The target is a DUF1569 domain-containing protein from Micrococcales, possibly just one domain of it.

Target sequence: MSSPFTSSTDIPDAPSSLAALVTFVDTLESRVRQQGSGAVLLSPRGTYSFSETAQHAAQSIGYSMTGYPHLAPVSLRVTVGRAVKHLFLRRGAMRHNLSAPVSGAPELDPAMPDLAAVAVLRTAVNALVAFTGDLQPHPTYGRCTKAQVVNLQTQHLREHLPGADAPAAPQPATPAR

Starting minibinder sequence: MEEDEEEFFEYLYEALKQLGLPEKFTPEDIKEILEIIAENGDLIYEFEKFGLIDFEAFKKFFK

Backbone model:
């Protein structure tokens, strides 16, 4: 017997699952199609456009499967990087430099239309969902399980696009509506 | 005692910079990081393996 999954909307920012990542992209795409990308808040701490943000997130997700171009030294990744990874996993929210590109990655295309960039992101997410191979080390956090990759990539999306996966807040009643 | 503690924190902050992590970790963030290290024998081992922490000296941060 399935019931409405009110528990998923009632749970505070719990560690993300594969379903949460897929829901993020579903909600993001639906909002952009219905209301345009202007309805999606970009973090004020970043400098990327909406399209660049989606492309940047897609690069990060893709590299978790194919390998990042540049990694921090292994001694730092397995010590401080791993400790910070556990901090973010424990808190359910990360904080990073939102203007930093993925080191060694191709430049983002500033002319890519918003929905095309969302499609690039969805393609990366769908590939991760289906992926059964060996995930590649993160430049900072080192090796991660698939559950950890999914969690951290969802946190990454949430930091760039705050509130994009939250249910729409009830609109306050407009006076003289 | 203060020399060992200062040296560890200097290493930690320098490592955060090299990893591209924010320099604005608060004292509370640092305390939580130290607790995570202390709770995870694998992390203590890696820090000791790379000569970054003496396990006996490390215990002092948590008492």
């Amino acid at each position: 017997m399935s019931s409405p999954f009110t528990s998923s909307t009632d749970i505070p920012d719990a560690p993300s699952s594969l379903a949460a990542l897929v829901t993020f992209v579903d909600t993001l795409e639906s909002r952009v199609r219905q209301q345009g990308s202007g309805a999606v808040l970009l973090s004020p701490r970043g400098t990327y456009s909406f399209s660049e943000t989606a492309q940047h997130a897609a690069q990060s997700i893709g590299y978790s499967m194919t390998g990042y171009p540049h990694l921090a030294p292994v001694s730092l990744r397995v010590t401080v990087g791993r400790a910070v990874k556990h901090l973010f996993l424990r808190r359910g929210a990360m904080r990073h430099n939102l203007s930093a590109p993925v080191s060694g990655a191709p430049e983002l295309d500033p002319a890519m239309p918003d929905l095309a960039a969302v499609a690039v992101l969805r393609t990366a997410v769908n590939a991760l969902v289906a992926f059964t191979g060996d995930l590649q080390p993160h430049p900072t956090y080192g090796r991660c399980t698939k559950a950890q990759v999914v969690n951290l990539q969802t946190q990454h999306l949430r930091e760039h696009l705050p509130g994009a996966d939250a249910p729409a807040a009830p609109q306050p009643a407009t006076p003289a509506r | 005692m203060e020399e060992d503690e200062e040296e560890f924190f200097e290493y930690l902050y320098e490592a955060l910079k090299q990893l591209g992590l924010p320099e604005k970790f608060t004292p509370e963030d640092i305390k939580e990081i130290l607790e995570i290290i202390a709770e995870n024998g694998d992390l203590i081992y890696e820090f000791e393996k790379f000569g970054l922490i003496d396990f006996e000296a490390f215990k002092k941060f948590f008492k």

Nothing here is measured in a lab: both the structures and the effects of the edits are computed predictions.

The first variant makes two edits to the starting binder, which serves as the baseline: K24W and E46P. K24, in a loop, grazes target R95, and E46, in helix 3, rests against target V78. Relative to the baseline, the pair makes the predicted interaction much weaker. No reliable bound structure emerges. Proline lacks the backbone NH that a helix needs, so P46 may distort helix 3, though the bulky tryptophan could also contribute.

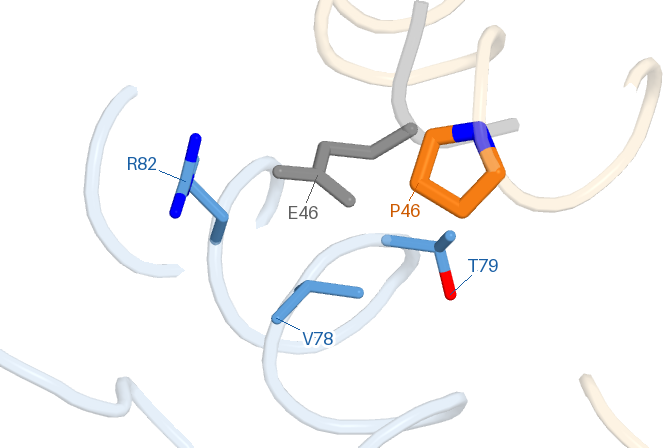
E46P beside target V78, T79 and R82, with the old side chain in gray, the new one in orange and the target's residues in blue. Here and below, any dashes link polar atoms that lie close in one sampled model; the discussion ignores those that don't recur across predictions.

The next variant combines Q18E, I33L and E46F. Q18 in helix 1 lies against target L76, I33 in helix 2 against target L87, and E46 against target V78. The computed consequence is greatly weakened binding. Again the binder has no dependable placement. Losing E46 is common to both variants so far, which makes it a suspect, but the other edits cannot be cleared.

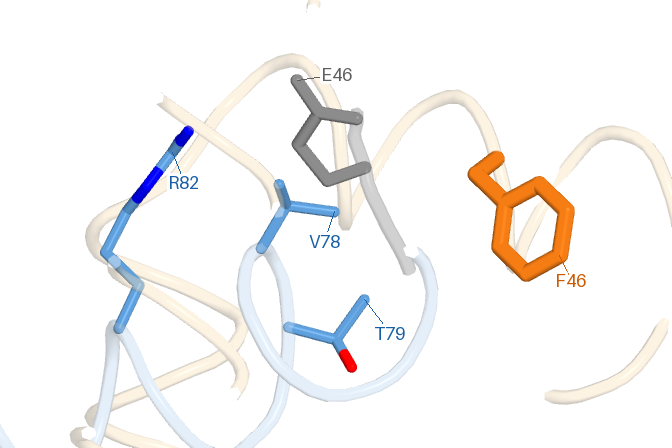
E46F near target V78, T79 and R82, with the variant laid onto the earlier design's pose.

A15V and F47Y enlarge two binder residues that touch target V80: A15 in helix 1, and F47 in helix 3, which also meets target T79. The pair is predicted to weaken binding. V15 reaches target L76 as well as V80, while Y47 keeps the old contacts and hydrogen bonds to the V80 backbone. Added contacts bring no benefit here, perhaps because the space around V80 is already well filled.

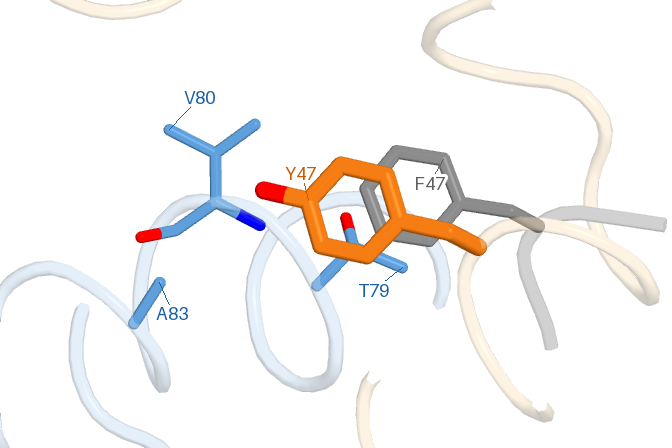
F47Y with target T79, V80 and A83.

A15G removes the methyl group that meets target V80, and F50Y adds a hydroxyl to the helix 3 ring lying on target S75 and V78. With these edits, predicted affinity rises. G15 only brushes the target, while Y50 extends to target T79. Binder Y11 gains a hydrogen bond to the target S75 backbone, and binder L21 leaves target T140. Extra room at position 15 may let the helices settle closer, or tyrosine may better suit the partly polar surface. Both edits enter the baseline.

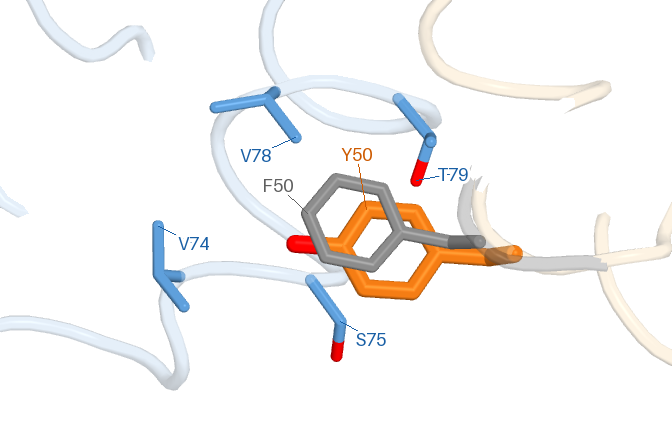
F50Y with target V74, S75, V78 and T79.

K24Y, I33L, L52V and F55K follow together. Of the old residues, only I33 has a steady contact in the current baseline, with target L87. Judged against that baseline, the set confers improved predicted binding. L33 spreads across target A83, V84 and L87, while the other new residues make no lasting contact. Leucine's shape plausibly fits this nonpolar patch better, although the edit is not isolated. Its success in this set also suggests that it was not the problem alongside Q18E and E46F. All four edits are kept.

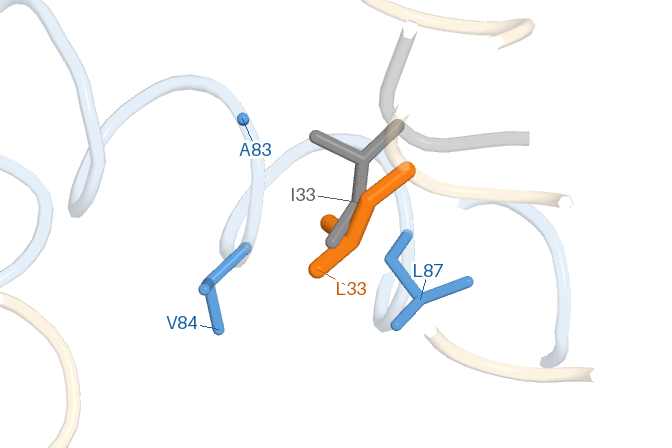
I33L with target A83, V84 and L87.

Next come E32K and Y50L. E32 in helix 2 leans on target L87 and forms a salt bridge with target R91, while Y50 covers target S75 and V78. By the model's reckoning, this variant is a far weaker binder than the baseline. It yields no trustworthy complex. Lysine would put a positive charge near an arginine, and leucine would give up the broad aromatic face, so either edit could be responsible.

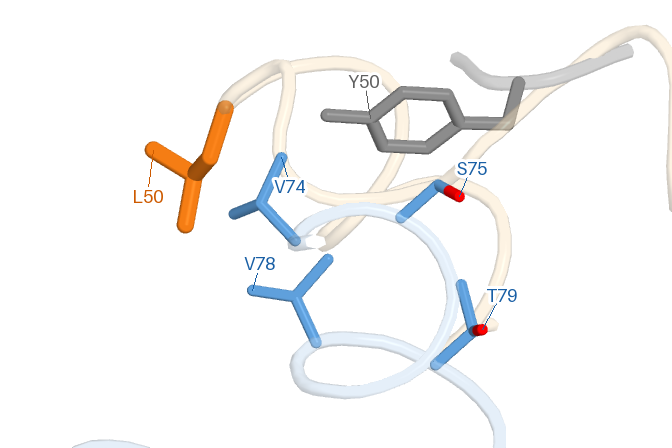
Y50L near target V74, S75, V78 and T79, with the variant laid onto the earlier design's pose.

Another variant carries Y11Q, E28R and F47Q. Y11 in helix 1 touches target L76, T79 and V80 and hydrogen bonds to T79 and the S75 backbone. E28 has no stable contact, and F47 sits on target T79 and V80. Relative to the baseline, the edits make the modelled interaction much weaker. Q11 and R28 hold nothing, Q47 only skims T79, and the binder shifts. Binder Y24 picks up the target's R95 to N97 loop, but helix 3 loses further contacts. Removing the nonpolar ring at position 47 is a plausible cause, though not a separable one.

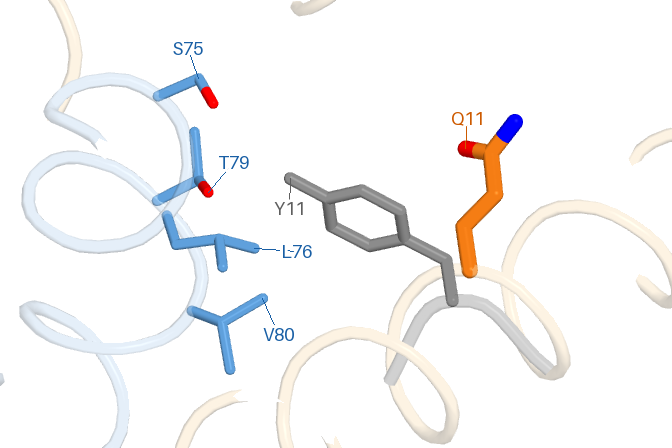
Y11Q with target S75, L76, T79 and V80.

L12Y, D42E, L43F and F47K change helices 1 and 3 together. L12 touches target V80, D42 grazes target R82, L43 lies across target T79, R82 and A83, and F47 meets target T79 and V80. The predicted consequence is sharply weakened binding. No convincing arrangement is found. Larger rings at 12 and 43 may crowd the target helix, and lysine at 47 would bring a charge to a largely nonpolar site.

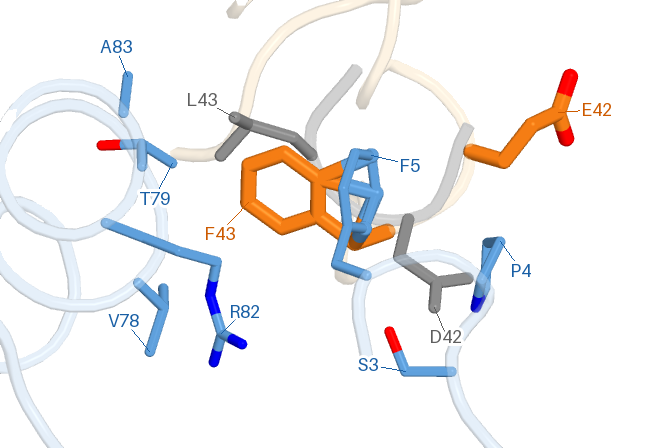
L43F and D42E with target residues including V78, T79, R82 and A83.

The following variant contains L12I, P22A and F62Y. L12 meets target V80, the loop residue P22 rests on target R95 and H96, and F62 in helix 4 has no regular contact. The set is predicted to strengthen binding. I12 only brushes V80, and neither A22 nor Y62 engages the target. Binder Y24 now lies on R95 and H96, binder L19 gains target L76, and binder Y11 loses its hydrogen bonds and its L76 contact. Removing proline may let the loop present Y24 instead, but the contacts do not settle the cause. All three edits carry forward.

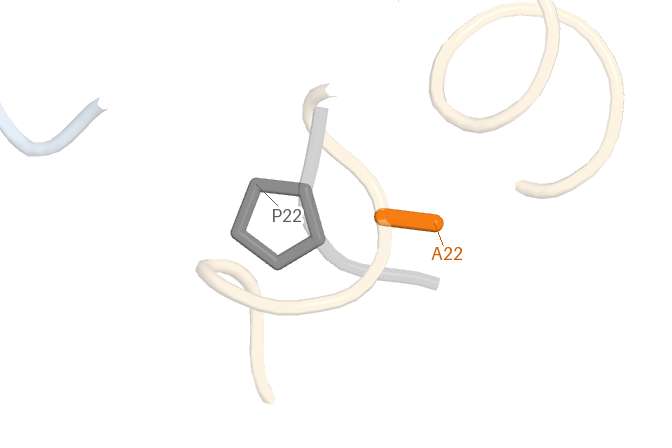
P22A, with the old binder laid onto the new pose and no target residue near enough to draw.

G15V, Q18E, I36R and E46N are tried as a group. G15 skims target L76 and V80, Q18 touches L76, and I36 in helix 2 lies along target H86, L87 and R90. E46 meets target V78 and, in this baseline, pairs with target R82. With these edits, computed affinity falls steeply. R36 drops H86 and L87 and places its positive charge close to R90. N46 keeps V78 but loses the salt bridge, V15 presses on L76 and V80, and E18 stays on L76. Charge repulsion is a likely contributor, possibly with crowding at position 15.

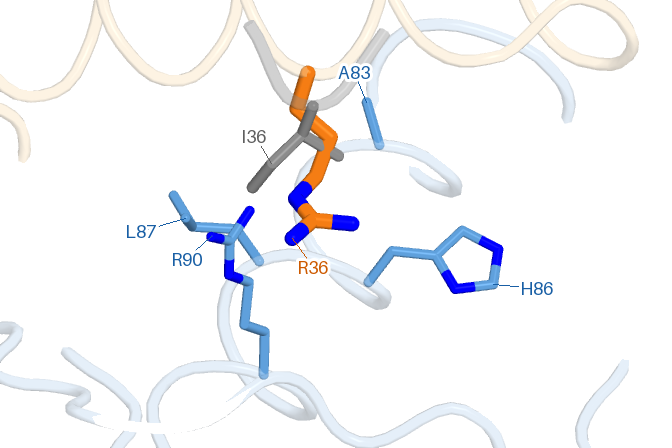
I36R with target A83, H86, L87 and R90.

Y24H, L43R and F47T alter three contact residues. Y24 covers target R95, H96 and N97, L43 touches target R82, A83 and H86, and F47 sits on target T79 and V80. Judged against the baseline, they confer greatly diminished predicted binding. H24 retains R95 and H96, but R43 and T47 disengage and the binder moves, also loosening the contacts of its E46 and Y50. Helix 3 probably depends on its nonpolar side chains, and arginine is a poor match for a site beside R82.

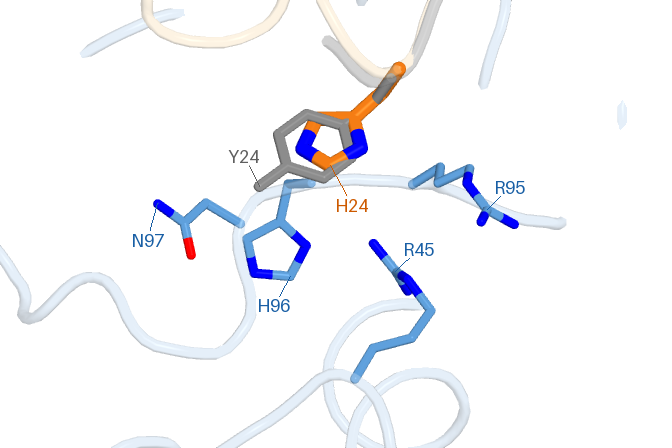
Y24H with target R45, R95, H96 and N97.

N40D and K49F sit at the margins: the loop residue N40 grazes target H86, and K49 in helix 3 has no steady partner. By the model's reckoning, this variant binds about as well as the baseline. D40 still only grazes H86, and F49 finds no contact, which likely explains the lack of effect. Neither edit is adopted.

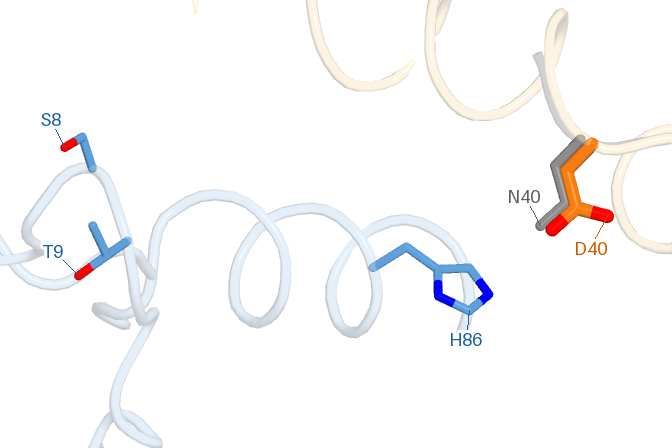
N40D with target S8, T9 and H86.

N40D is then paired with I44L. N40 lightly touches target H86, while I44 in helix 3 makes no lasting contact. Relative to the baseline, the pair makes the predicted interaction neither stronger nor weaker. D40 and L44 behave like the residues they replace, suggesting that these peripheral sites tolerate conservative swaps. The baseline stays as it is.

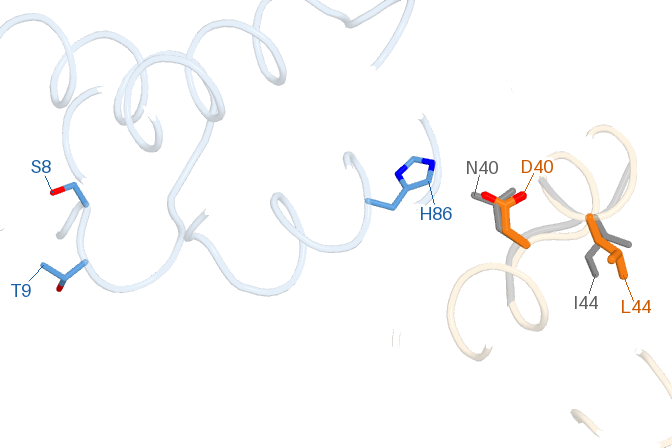
N40D and I44L with target S8, T9 and H86.

Another pairing joins N40D to Y11N. N40 skims target H86, and Y11 by now only brushes target T79 and V80. The computed consequence is strengthened binding. N11 has no steady contact, and D40 remains marginal. Binder Y50 gains target T79, while binder L21 loses target H96 and binder L43 loses target A83. Since N40D appeared in two neutral variants, Y11N is the likelier source, perhaps by clearing an underused ring from beside T79. That would also point to F47Q rather than Y11Q in the earlier loss, though Y11 made more contact then. Both edits join the baseline.

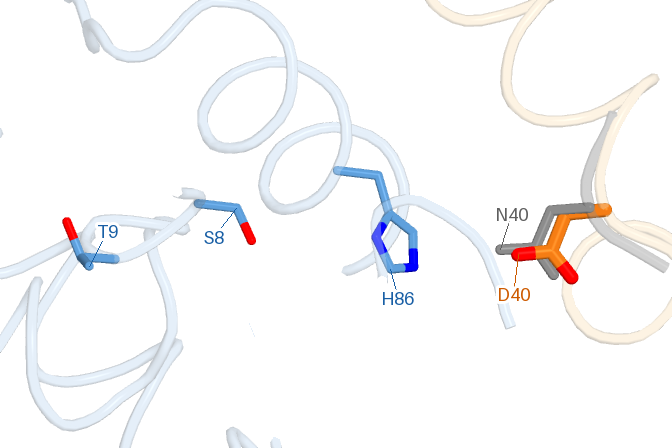
N40D with target S8, T9 and H86.

F25M and F47Y each replace a phenylalanine. The loop residue F25 lies on target V84, L87 and F88, and F47 on target T79 and V80. The pair is predicted to weaken binding. M25 keeps the same partners. Y47 again hydrogen bonds to the V80 backbone, but no longer packs against that residue, and binder Y50 loses T79. New contacts from binder E32 and L43 do not compensate. Both F47Y variants lose ground, suggesting that the hydroxyl is unwelcome, although flexible methionine may also fit less snugly than a ring.

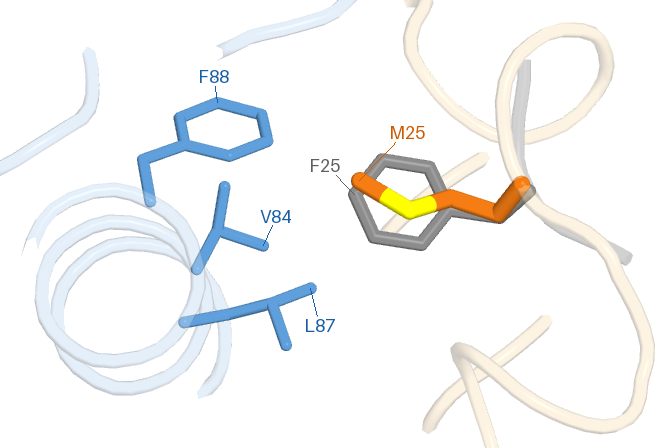
F25M with target V84, L87 and F88.

L33F and E39Q both lie in helix 2, where L33 covers target A83, V84 and L87 and E39 forms a salt bridge with target R90. With this pair, modelled affinity falls. F33 meets the same residues, but binder I37 loses A83, and Q39 only grazes R90. The larger ring may push its neighbour away, while the neutral amide gives up an attraction to arginine.

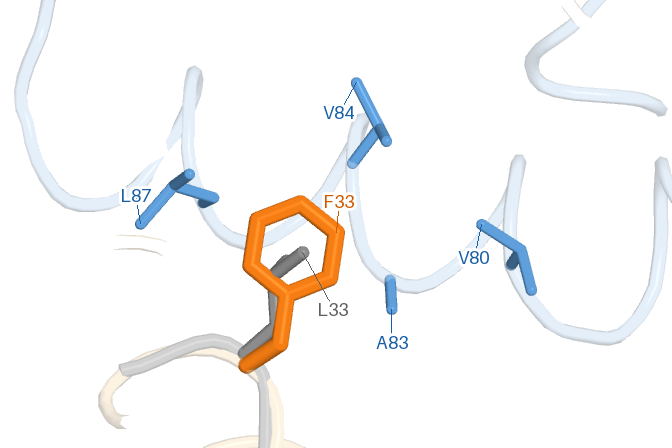
L33F with target V80, A83, V84 and L87.

L21I, D29P and L43E come next. The loop residue L21 touches target V84, D29 in helix 2 pairs with target R91, and L43 rests on target R82 and H86. Judged against the baseline, the set confers much diminished predicted binding. I21 keeps V84, but P29 loses the salt bridge and barely reaches R91. E43 gains a salt bridge to R82 and a hydrogen bond to H86. These polar bonds apparently cannot offset the lost R91 pairing, the lost leucine, or a possible disturbance of helix 2 by proline.

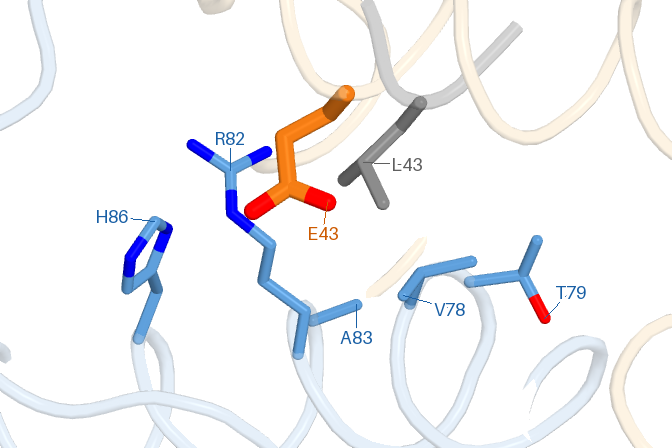
L43E with target V78, T79, R82, A83 and H86.

F8Y and F9V change neighbouring helix 1 residues, neither in steady contact with the target. By the model's reckoning, the variant is about as good a binder as the baseline. Y8 and V9 also stay clear, and binder L43 regains target A83. These positions seem to matter little to the interface, and the edits are not retained.

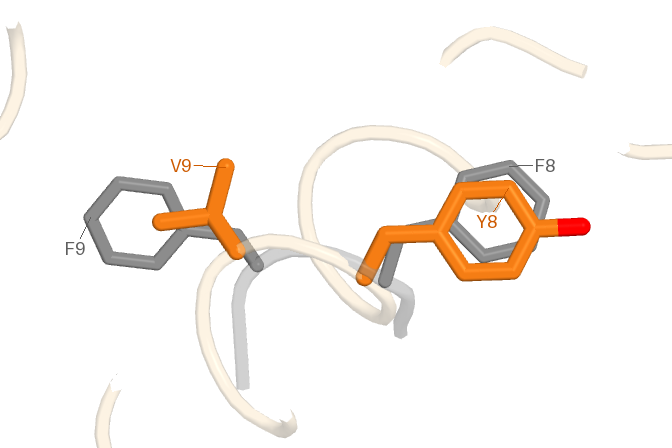
F8Y and F9V, with no target residue near enough to draw.

Y24F, E46I and F47L are combined in a further variant. Y24 spans target R95, H96 and N97, E46 touches target V78, and F47 meets target T79 and V80. Relative to the baseline, the edits make the predicted interaction weaker. F24 and I46 keep their partners, and binder D40 gains a salt bridge with target R82, but L47 no longer reaches V80. Leucine may be too small to stand in for the ring, although the loss of E46 could also matter.

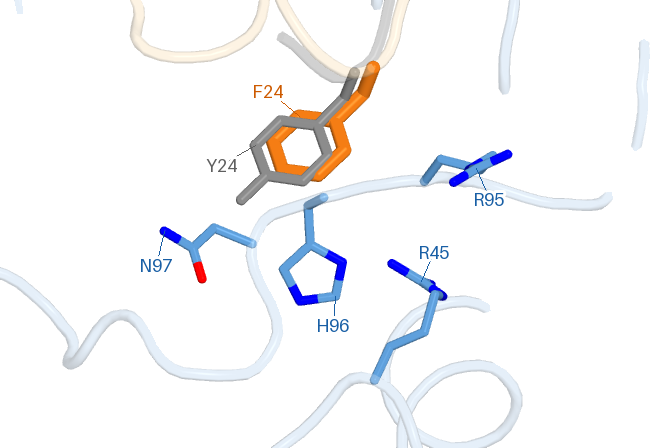
Y24F with target R45, R95, H96 and N97.

The best design overall is the baseline established by Y11N and N40D, and it is predicted to bind far better than the start. It also carries L12I, A15G, P22A, K24Y, I33L, F50Y, L52V, F55K and F62Y.

Final sequence: MEEDEEEFFENIYEGLKQLGLAEYFTPEDIKELLEIIAEDGDLIYEFEKYGVIDKEAFKKFYK

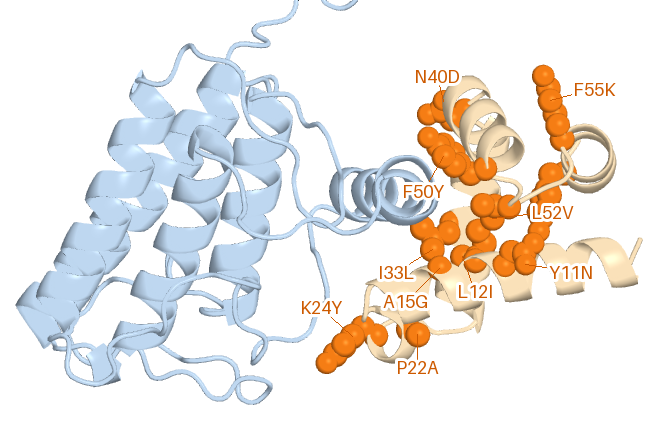
The whole final complex, with the target in pale blue, the binder in pale orange and the side chains that differ from the start as orange spheres.

The predictions favor a binder that covers the target's largely nonpolar helical stretch from S75 to F88. Binder L16, L19 and F47 gather around target V80, with L19 and Q18 on target L76. Binder L21, F25, L33, I36 and I37 cover the patch formed by target A83, V84, L87 and F88. Position 33 does best with leucine, and position 15 with a very small residue. Aromatic rings suit position 50, over target S75, V78 and T79, and position 24, against the target's R95 to N97 loop. Position 11 needs no ring in the final arrangement.

Along the edge, the predictions favor acidic residues facing the target's arginines: D29 and E32 for R91, and E39 for R90. They also favor keeping phenylalanine at 47, leucine at 43 and glutamate at 46, since every variant that replaces one of these fares worse. Changes to avoid include positive charges near the arginines, proline in the contacting helices, valine at 15, glutamate at 18, and trading nonpolar packing for an extra polar bond. Because every variant combines edits, these preferences are inferences, best supported where the same pattern recurs.